The target is phosphoribosyl-ATP pyrophosphatase from Variovorax paradoxus, an enzyme of histidine biosynthesis. Its site is mostly helical, with a nonpolar patch, an acidic cluster and flanking loops.

Target sequence: MTATVNTSDALARLAAVIESRLPARGGDPDKSYVARLLHKGPDAFLKKIGEEATEVVMAAKDADHGGDRTKIVNEVADLWFHTMVALAHYGFSPGEVIAELERREGTSGIEEKALRKAQAREASND

Starting minibinder, 89 residues: SAAEKLLAYADESIFAQMELIIQAVGKEMTRKQFKSNVKHKILKILRDDDEGMFEDVDDDDVEEVIQVFLDMLREWREENGVDDDDDDQ

The predicted pose of the binder on its target:
């Protein structure tokens, strides 16, 4: 629950900035990159997600061939940023994603296998 | 100025990301690597400028914006007790 406070704070601050730039919040597309993306709509910011994913792949290949490994973090941050723009547009927050990941952490792979086996037995009884 | 306009436009998207990047790799990343990473982000914003809002931005303007983020890294390192020897980059 309480692990990485500084990282969680930084994500929350980024999410709040993005939220404040939604068209419904009065975001100004002439003064803010985020507001411009949200104004253009999902075709624009969803395209950025694809582009940044490719940038992550290229940064990793560079690192594998002696390049600057910090590019990976740089491009992953860009990818996360643009996914957070998409989340805001669709009415979600990064906290909801973190909560889902934490839920999965609490449900181990062993527990999930046992649950599936129990469900399969129950289904076959009829 | 062109630099101030670009900084204001990109500020929240780059600034927030740089905070996350610095927290993740601020001890390992040289100032030269950080500068290169910030420049890459700024250039992507300029490439996406379909409306020509920043067509008058030159290399000196980009460098001016980069310097803002280099100051941010320096301040973070001072606040977090990170070795300033990296400033020799």
């Amino acid at each position: 629950m309480t692990a990485t406070v500084n990282t969680s704070d930084a994500l929350a601050r980024l999410a709040a900035v993005i939220e404040s730039r939604l068209p419904a919040r009065g975001g100004d597309p002439d003064k803010s990159y985020v507001a411009r993306l949200l104004h253009k709509g999902p075709d624009a910011f969803l395209k950025k997600i694809g582009e940044e994913a490719t940038e992550v792949v290229m940064a990793a290949k560079d690192a594998d061939h002696g390049g600057d490994r910090t590019k990976i973090v740089n491009e992953v941050a860009d990818l996360w940023f643009h996914t957070m723009v998409a989340l805001a547009h669709y009415g979600f927050s990064p906290g909801e994603v973190i909560a889902e990941l934490e839920r999965r952490e609490g449900t181990s792979g062993i527990e999930e296998k046992a649950l599936r086996k129990a469900q399969a037995r129950e289904a076959s009884n009829d | 100025s062109a630099a101030e306009k670009l900084l204001a436009y990109a500020d929240e998207s780059i600034f927030a990301q740089m905070e996350l990047i610095i927290q993740a790799v601020g001890k390992e990343m040289t100032r030269k690597q950080f500068k290169s990473n910030v420049k890459h982000k700024i250039l992507k914003i300029l490439r996406d400028d379909d409306e020509g809002m920043f067509e008058d931005v030159d290399d000196d303007d980009v460098e001016e914006v980069i310097q803002v983020f280099l100051d941010m890294l320096r301040e973070w390192r001072e606040e977090n007790g990170v070795d300033d020897d990296d400033d020799d980059q």

All structures and binding outcomes here are computed, and none has been measured. Each round mutates the working design, the best binder so far.

## Round 1

What does A16I do to binding, given that binder Ala16 in helix 2 rests against target Leu14?

Predicted binding improves, and A16I is carried forward. Ile16 reaches target Ala10 and Arg13 as well as Leu14, so its larger side chain probably buries more nonpolar surface.

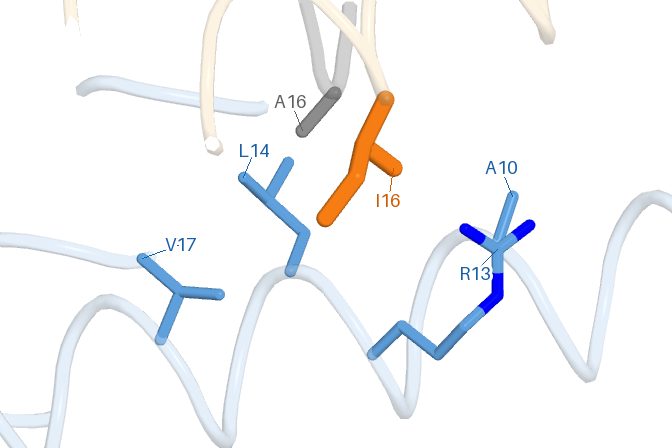
A16I, with the old side chain gray, the new one orange, and target Ala10, Arg13, Leu14 and Val17 blue. These views use one predicted model apiece and draw its polar contacts as dashes; some don't hold up in repeat predictions, and the text doesn't count them.

## Round 2

Is A8Y+Y9F+N37Q+K44Y worth making, when binder Lys44 forms salt bridges with target Glu52, Glu55, Glu75 and Asp78?

Probably not; binding is predicted to fall. Binder Phe9 keeps the old tyrosine's contacts and Tyr44 hydrogen-bonds to target Glu51 and Glu52, but losing the positive charge at this acidic cluster may be costly.

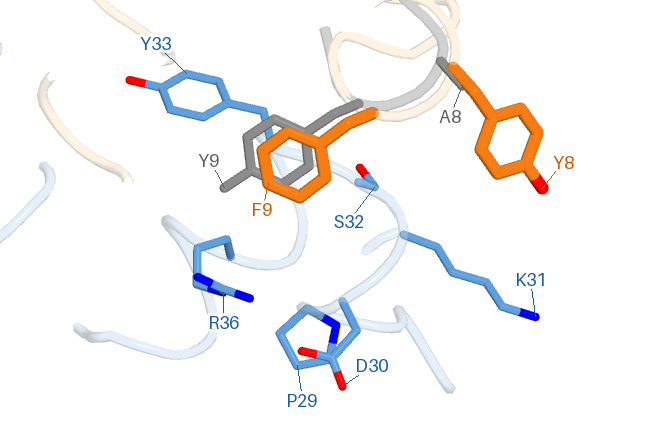
Y9F and A8Y beside target Asp30, Lys31, Ser32 and Tyr33.

## Round 3

Binder Gln23 only grazes target Asn6. Is Q23S affinity-enhancing, affinity-reducing or neutral?

Neutral, by prediction, so it is not kept. Ser23 hydrogen-bonds to the backbone of target Val5, a loop contact that seems to add little.

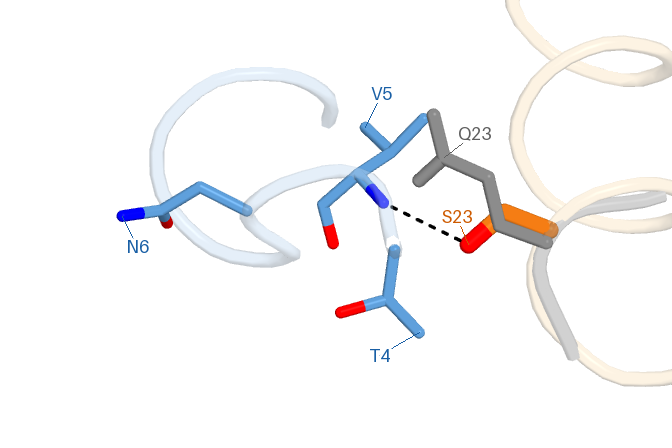
Q23S beside target Thr4, Val5 and Asn6.

## Round 4

What follows from E12Q+E28I+N37Q+D83P, where binder Asn37 contacts target Thr70 and Asn74?

Predicted binding is essentially unaltered. Gln37 adds target Asp68 and Lys71, while binder His40 loses its hydrogen bond to target Glu75, so gains and losses may cancel.

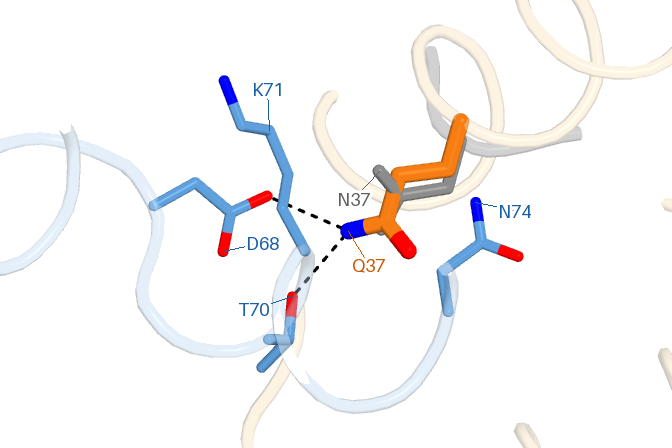
N37Q with target Asp68, Thr70, Lys71 and Asn74.

## Round 5

Binder Ser13 and Leu20 hardly reach the target. Is S13A+L20M+E28I+I45V worthwhile?

Not for binding; little change is expected. Ala13 meets target Phe81, and Met20 meets target Ala10 and Trp80. Binder Asp11 loses its links to target Arg21 and Ser32, perhaps offsetting that packing.

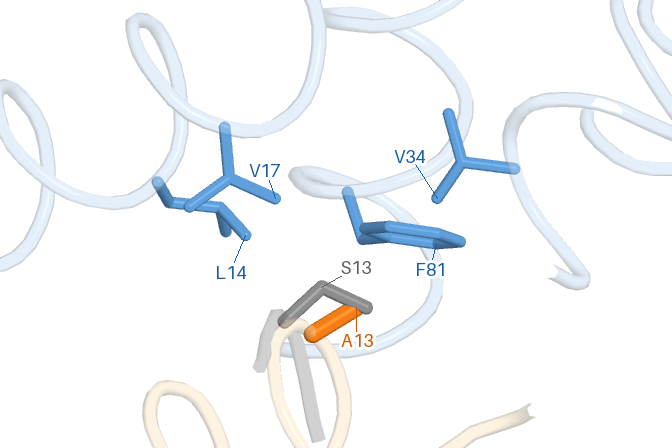
S13A among target Leu14, Val17, Val34 and Phe81.

## Round 6

How does Q17F+L20Y+E51D rate, given that binder Gln17 lies against target Phe81 and binder Leu20 skims target Thr7?

It is predicted to reduce affinity greatly. Phe17 contacts target Leu14, Ala77 and Phe81, and Tyr20 contacts target Val5 and Ala10. Binder Asp11 and Glu12 lose contacts, however, suggesting that the rings shift helix 2.

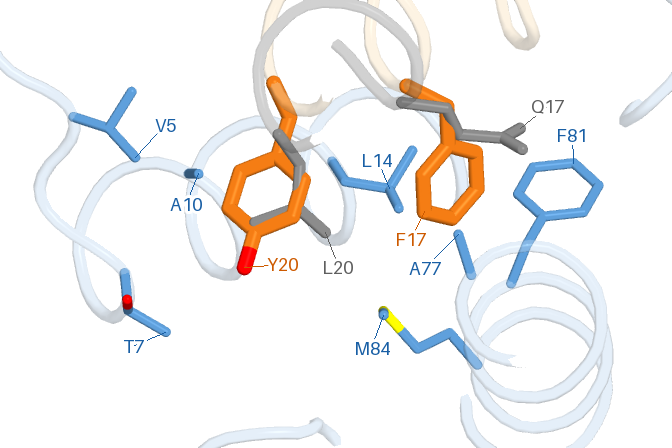
Q17F and L20Y with target Val5, Ala10, Leu14, Ala77 and Phe81.

## Round 7

What does A8E+Q17T+L20M+N37Q do, with binder Gln17 on target Phe81 and binder Asn37 on target Thr70 and Asn74?

Predicted binding improves slightly, and all four mutations join the working design. Thr17 makes little contact, while binder Ser13 and Ile14 settle against target Phe81. Met20 reaches target Ala10 and Leu11, and Gln37 adds a hydrogen bond to target Asp68. A closer fit is plausible, though no single mutation can take the credit.

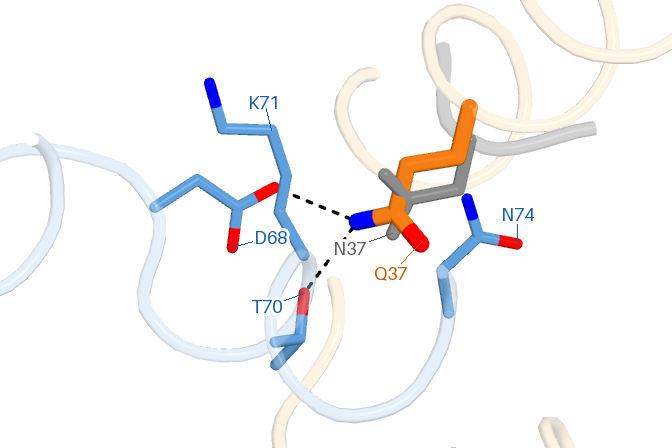
N37Q beside target Asp68, Thr70, Lys71 and Asn74.

## Round 8

Is E8G+S13Y+R47Y+M53R worth making, when binder Ser13 touches target Phe81 and binder Arg47 pairs with target Glu51?

Probably not; a large drop in binding is predicted. Tyr13 contacts target Tyr33, Asp78, Phe81 and His82, but nearby binder Asp11 loses its partners, which may reflect crowding. Tyr47 holds no lasting contact.

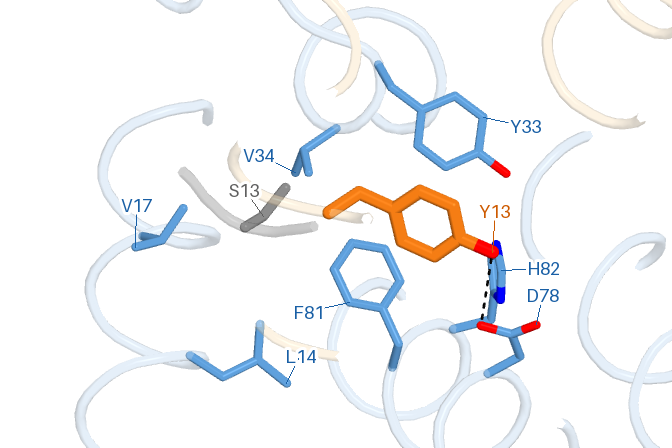
S13Y among target Tyr33, Asp78, Phe81 and His82.

## Round 9

Binder Asp11 pairs with target Arg21, and binder Lys41 with target Asp78. Does D11E+A24I+K41E+D48E raise affinity, lower it or neither?

It lowers predicted affinity sharply. Glu48 keeps the salt bridge to target Lys48, but Glu11 disengages and Glu41 sits near target Glu75 and Asp78. Lost pairing and charge repulsion are likely contributors.

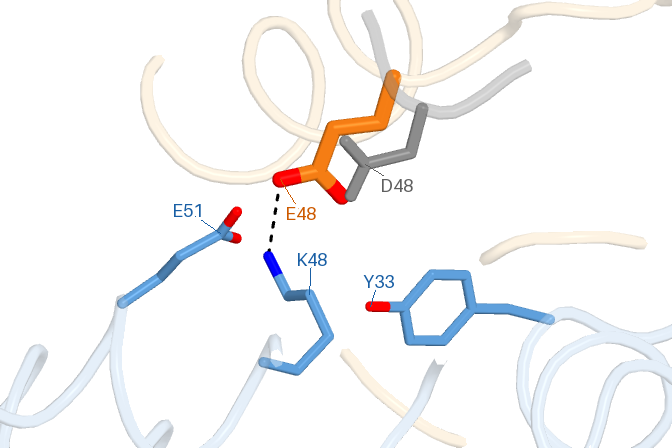
D48E with target Tyr33, Lys48 and Glu51.

## Round 10

What comes of E28I alone, where binder Glu28 touches target Thr70 and pairs with target Arg69?

Computed binding stays about level. Ile28 retains only the Thr70 contact, suggesting that this loop salt bridge is dispensable.

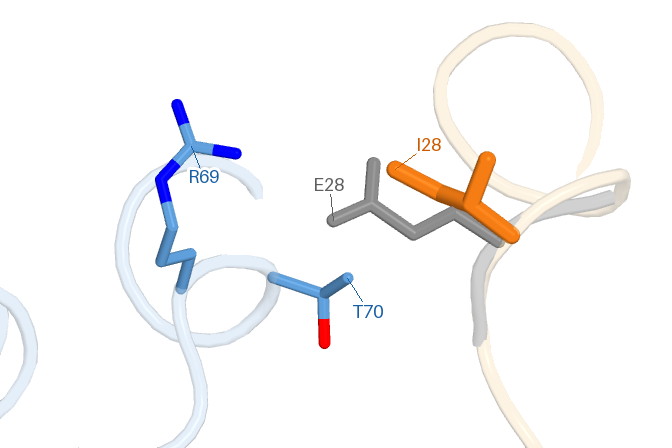
E28I beside target Arg69 and Thr70.

## Round 11

Does R47A+M53I+D58T pay off, with binder Arg47 paired to target Glu51 and binder Met53 against target Asp30?

Not for binding, which is expected to stay about the same. Ala47 loses the pairing and Ile53 only brushes the target. Arg47 also lies near target Lys48, so removing it may relieve some repulsion.

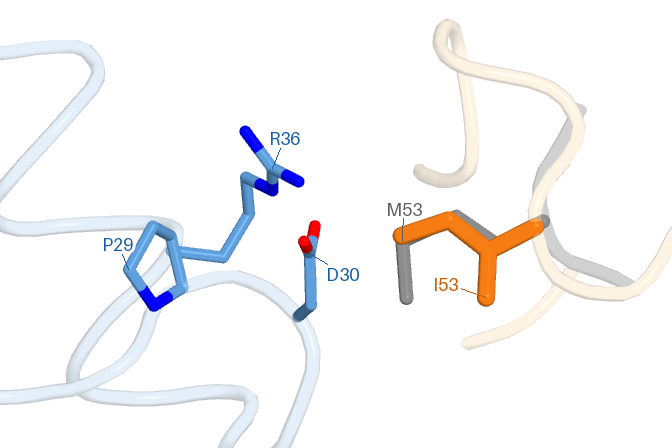
M53I near target Pro29, Asp30 and Arg36.

## Round 12

Binder Glu12 touches target Val17, while binder Glu28 and Met29 touch target Thr70. How should E12Q+E28I+M29I be classed?

As slightly affinity-enhancing in the prediction, and it becomes the working design. The new side chains keep those partners, so the contacts do not explain the gain. Only M29I has not appeared in a neutral round, but it may depend on its companions.

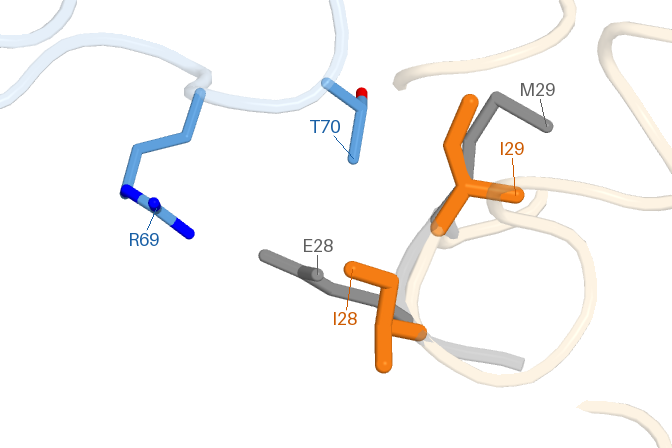
E28I and M29I beside target Arg69 and Thr70.

## Round 13

What is the effect of I14F+T17E+M53I, given that binder Ile14 rests on target Tyr33 and Phe81?

Modelled binding hardly changes. Phe14 loses those contacts. Glu17 hydrogen-bonds to the backbone of target Asp78 but sits near its negative charge. New hydrogen bonds from binder Gln37 and His40 may compensate.

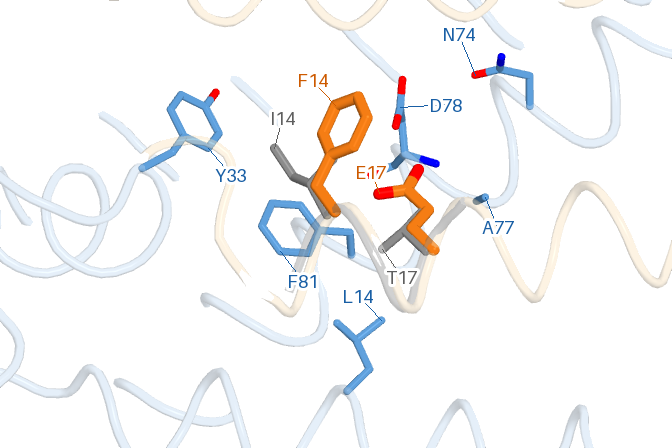
T17E and I14F with target Tyr33, Ala77, Asp78 and Phe81.

## Round 14

Binder Gln23 now lies against target Val5. Is Q23A worth it?

Not for binding; no real change is expected. Ala23 still touches Val5, so the longer side chain appears unnecessary.

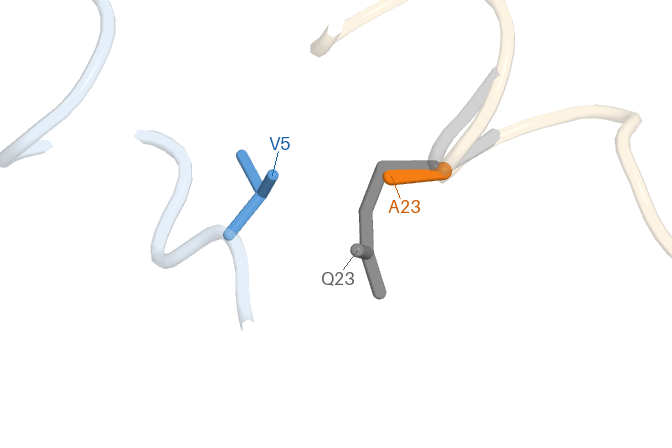
Q23A beside target Val5.

## Round 15

Where does T17I+E19Y+K41N+K44R leave affinity, when binder Glu19 pairs with target Arg13, and binder Lys41 and Lys44 with the acidic cluster?

Lower, by prediction. Ile17 meets target Leu14 and Phe81, but Tyr19, Asn41 and Arg44 give up salt bridges to target Arg13, Asp78 and Glu55, respectively. Those losses plausibly contribute.

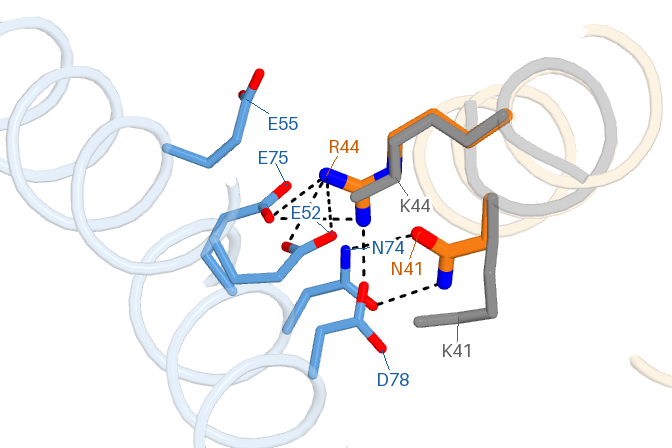
K44R and K41N facing target Glu52, Glu55, Asn74, Glu75 and Asp78.

## Round 16

What does E8K do, with binder Glu8 resting against target Lys31?

Predicted binding is much the same. Lys8 scarcely reaches Lys31, so neither this contact nor the charge here seems important.

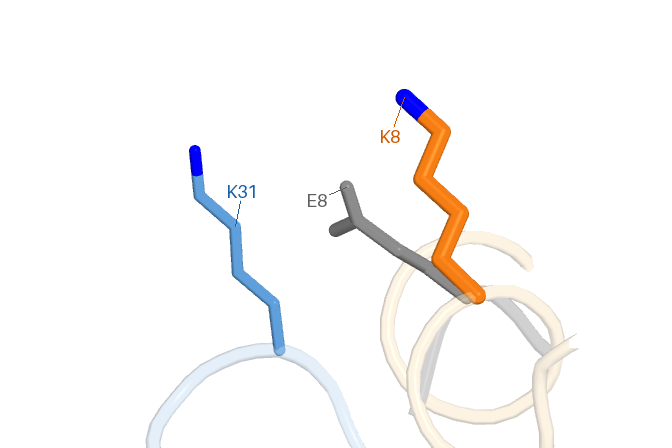
E8K beside target Lys31.

## Round 17

Is T17Q+I28K+M53V+F54L worthwhile, when binder Thr17 skims target Phe81 and binder Ile28 sits on target Thr70?

Probably not; weaker binding is predicted. Gln17 takes up contact with Phe81 while binder Ser13 loses it, and Lys28 draws away from Thr70. The longer residue at position 17 may disturb neighboring packing, though its effect is not isolated.

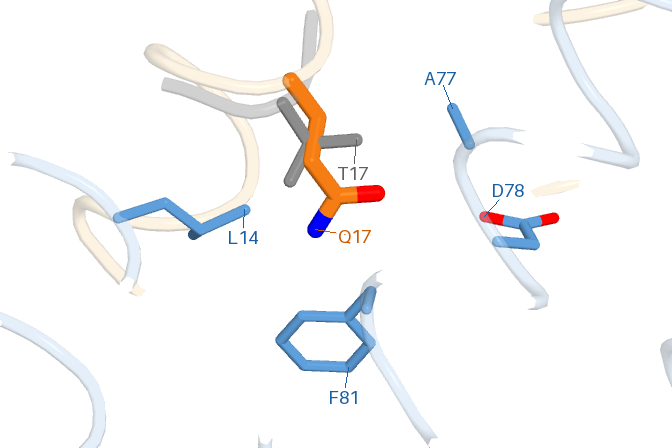
T17Q among target Leu14, Ala77, Asp78 and Phe81.

## Round 18

Binder Gln12 touches target Val17. Is Q12P+R47A+M53I+E78K enhancing, reducing or neutral?

It is predicted to be affinity-reducing. Pro12 keeps that contact, but binder Asp11 lets go of target Arg21 and Ser32. Proline may constrain the adjoining loop, although the other mutations cannot be excluded.

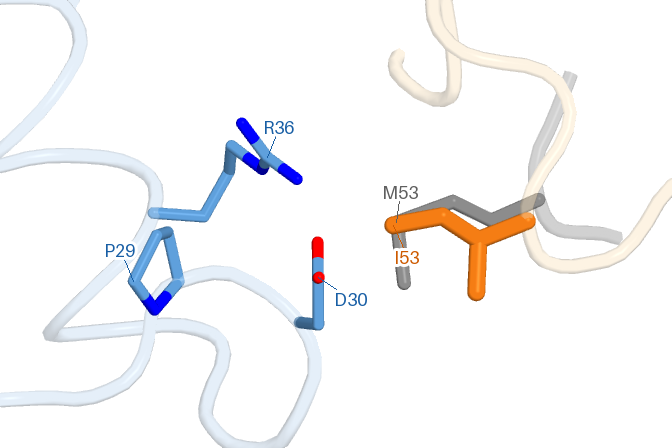
M53I with target Pro29, Asp30 and Arg36.

## What does this target want?

The best design comes from round 12 and carries A8E+E12Q+A16I+Q17T+L20M+E28I+M29I+N37Q. It is predicted to bind far better than the start, with a confidently modelled interface.

Final sequence: SAAEKLLEYADQSIFITMEMIIQAVGKIITRKQFKSQVKHKILKILRDDDEGMFEDVDDDDVEEVIQVFLDMLREWREENGVDDDDDDQ

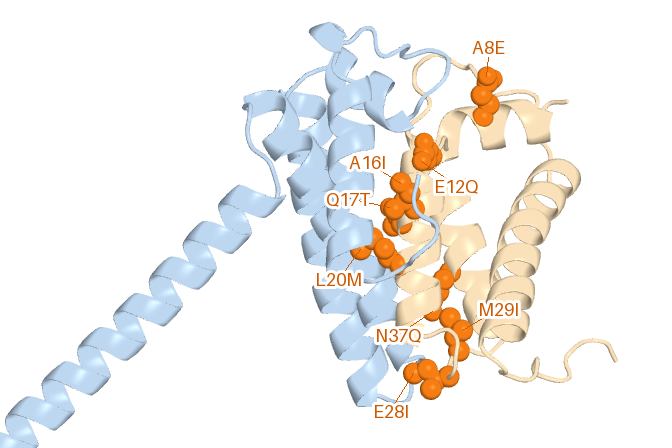
The final complex, with the target pale blue, the binder pale orange and side chains that differ from the start as orange spheres.

The predictions favor aliphatic side chains along binder helix 2. Ile16, against target Ala10, Arg13 and Leu14, is the only gain traced to a single mutation, and binder Met20, Ile21 and Val25 extend that surface. Small residues at binder positions 13 and 17 appear to suit the space around target Phe81.

They also favor complementary charges: binder Lys41 and Lys44 at the acidic cluster around target Asp78, binder Asp11 at target Arg21, and binder Glu19 at target Arg13. At the edges of the best model, binder Tyr9 lies along target Lys31 to Tyr33, and binder Gln37 hydrogen-bonds to target Asp68 and Thr70. Binder positions 8, 23 and 28 tolerate the single mutations tried.

The predictions disfavor sets that put aromatic rings at binder positions 13, 17 and 20, replace Lys41 or Lys44, or place proline next to Asp11. These cautions are inferences, since each comes from mutations made together.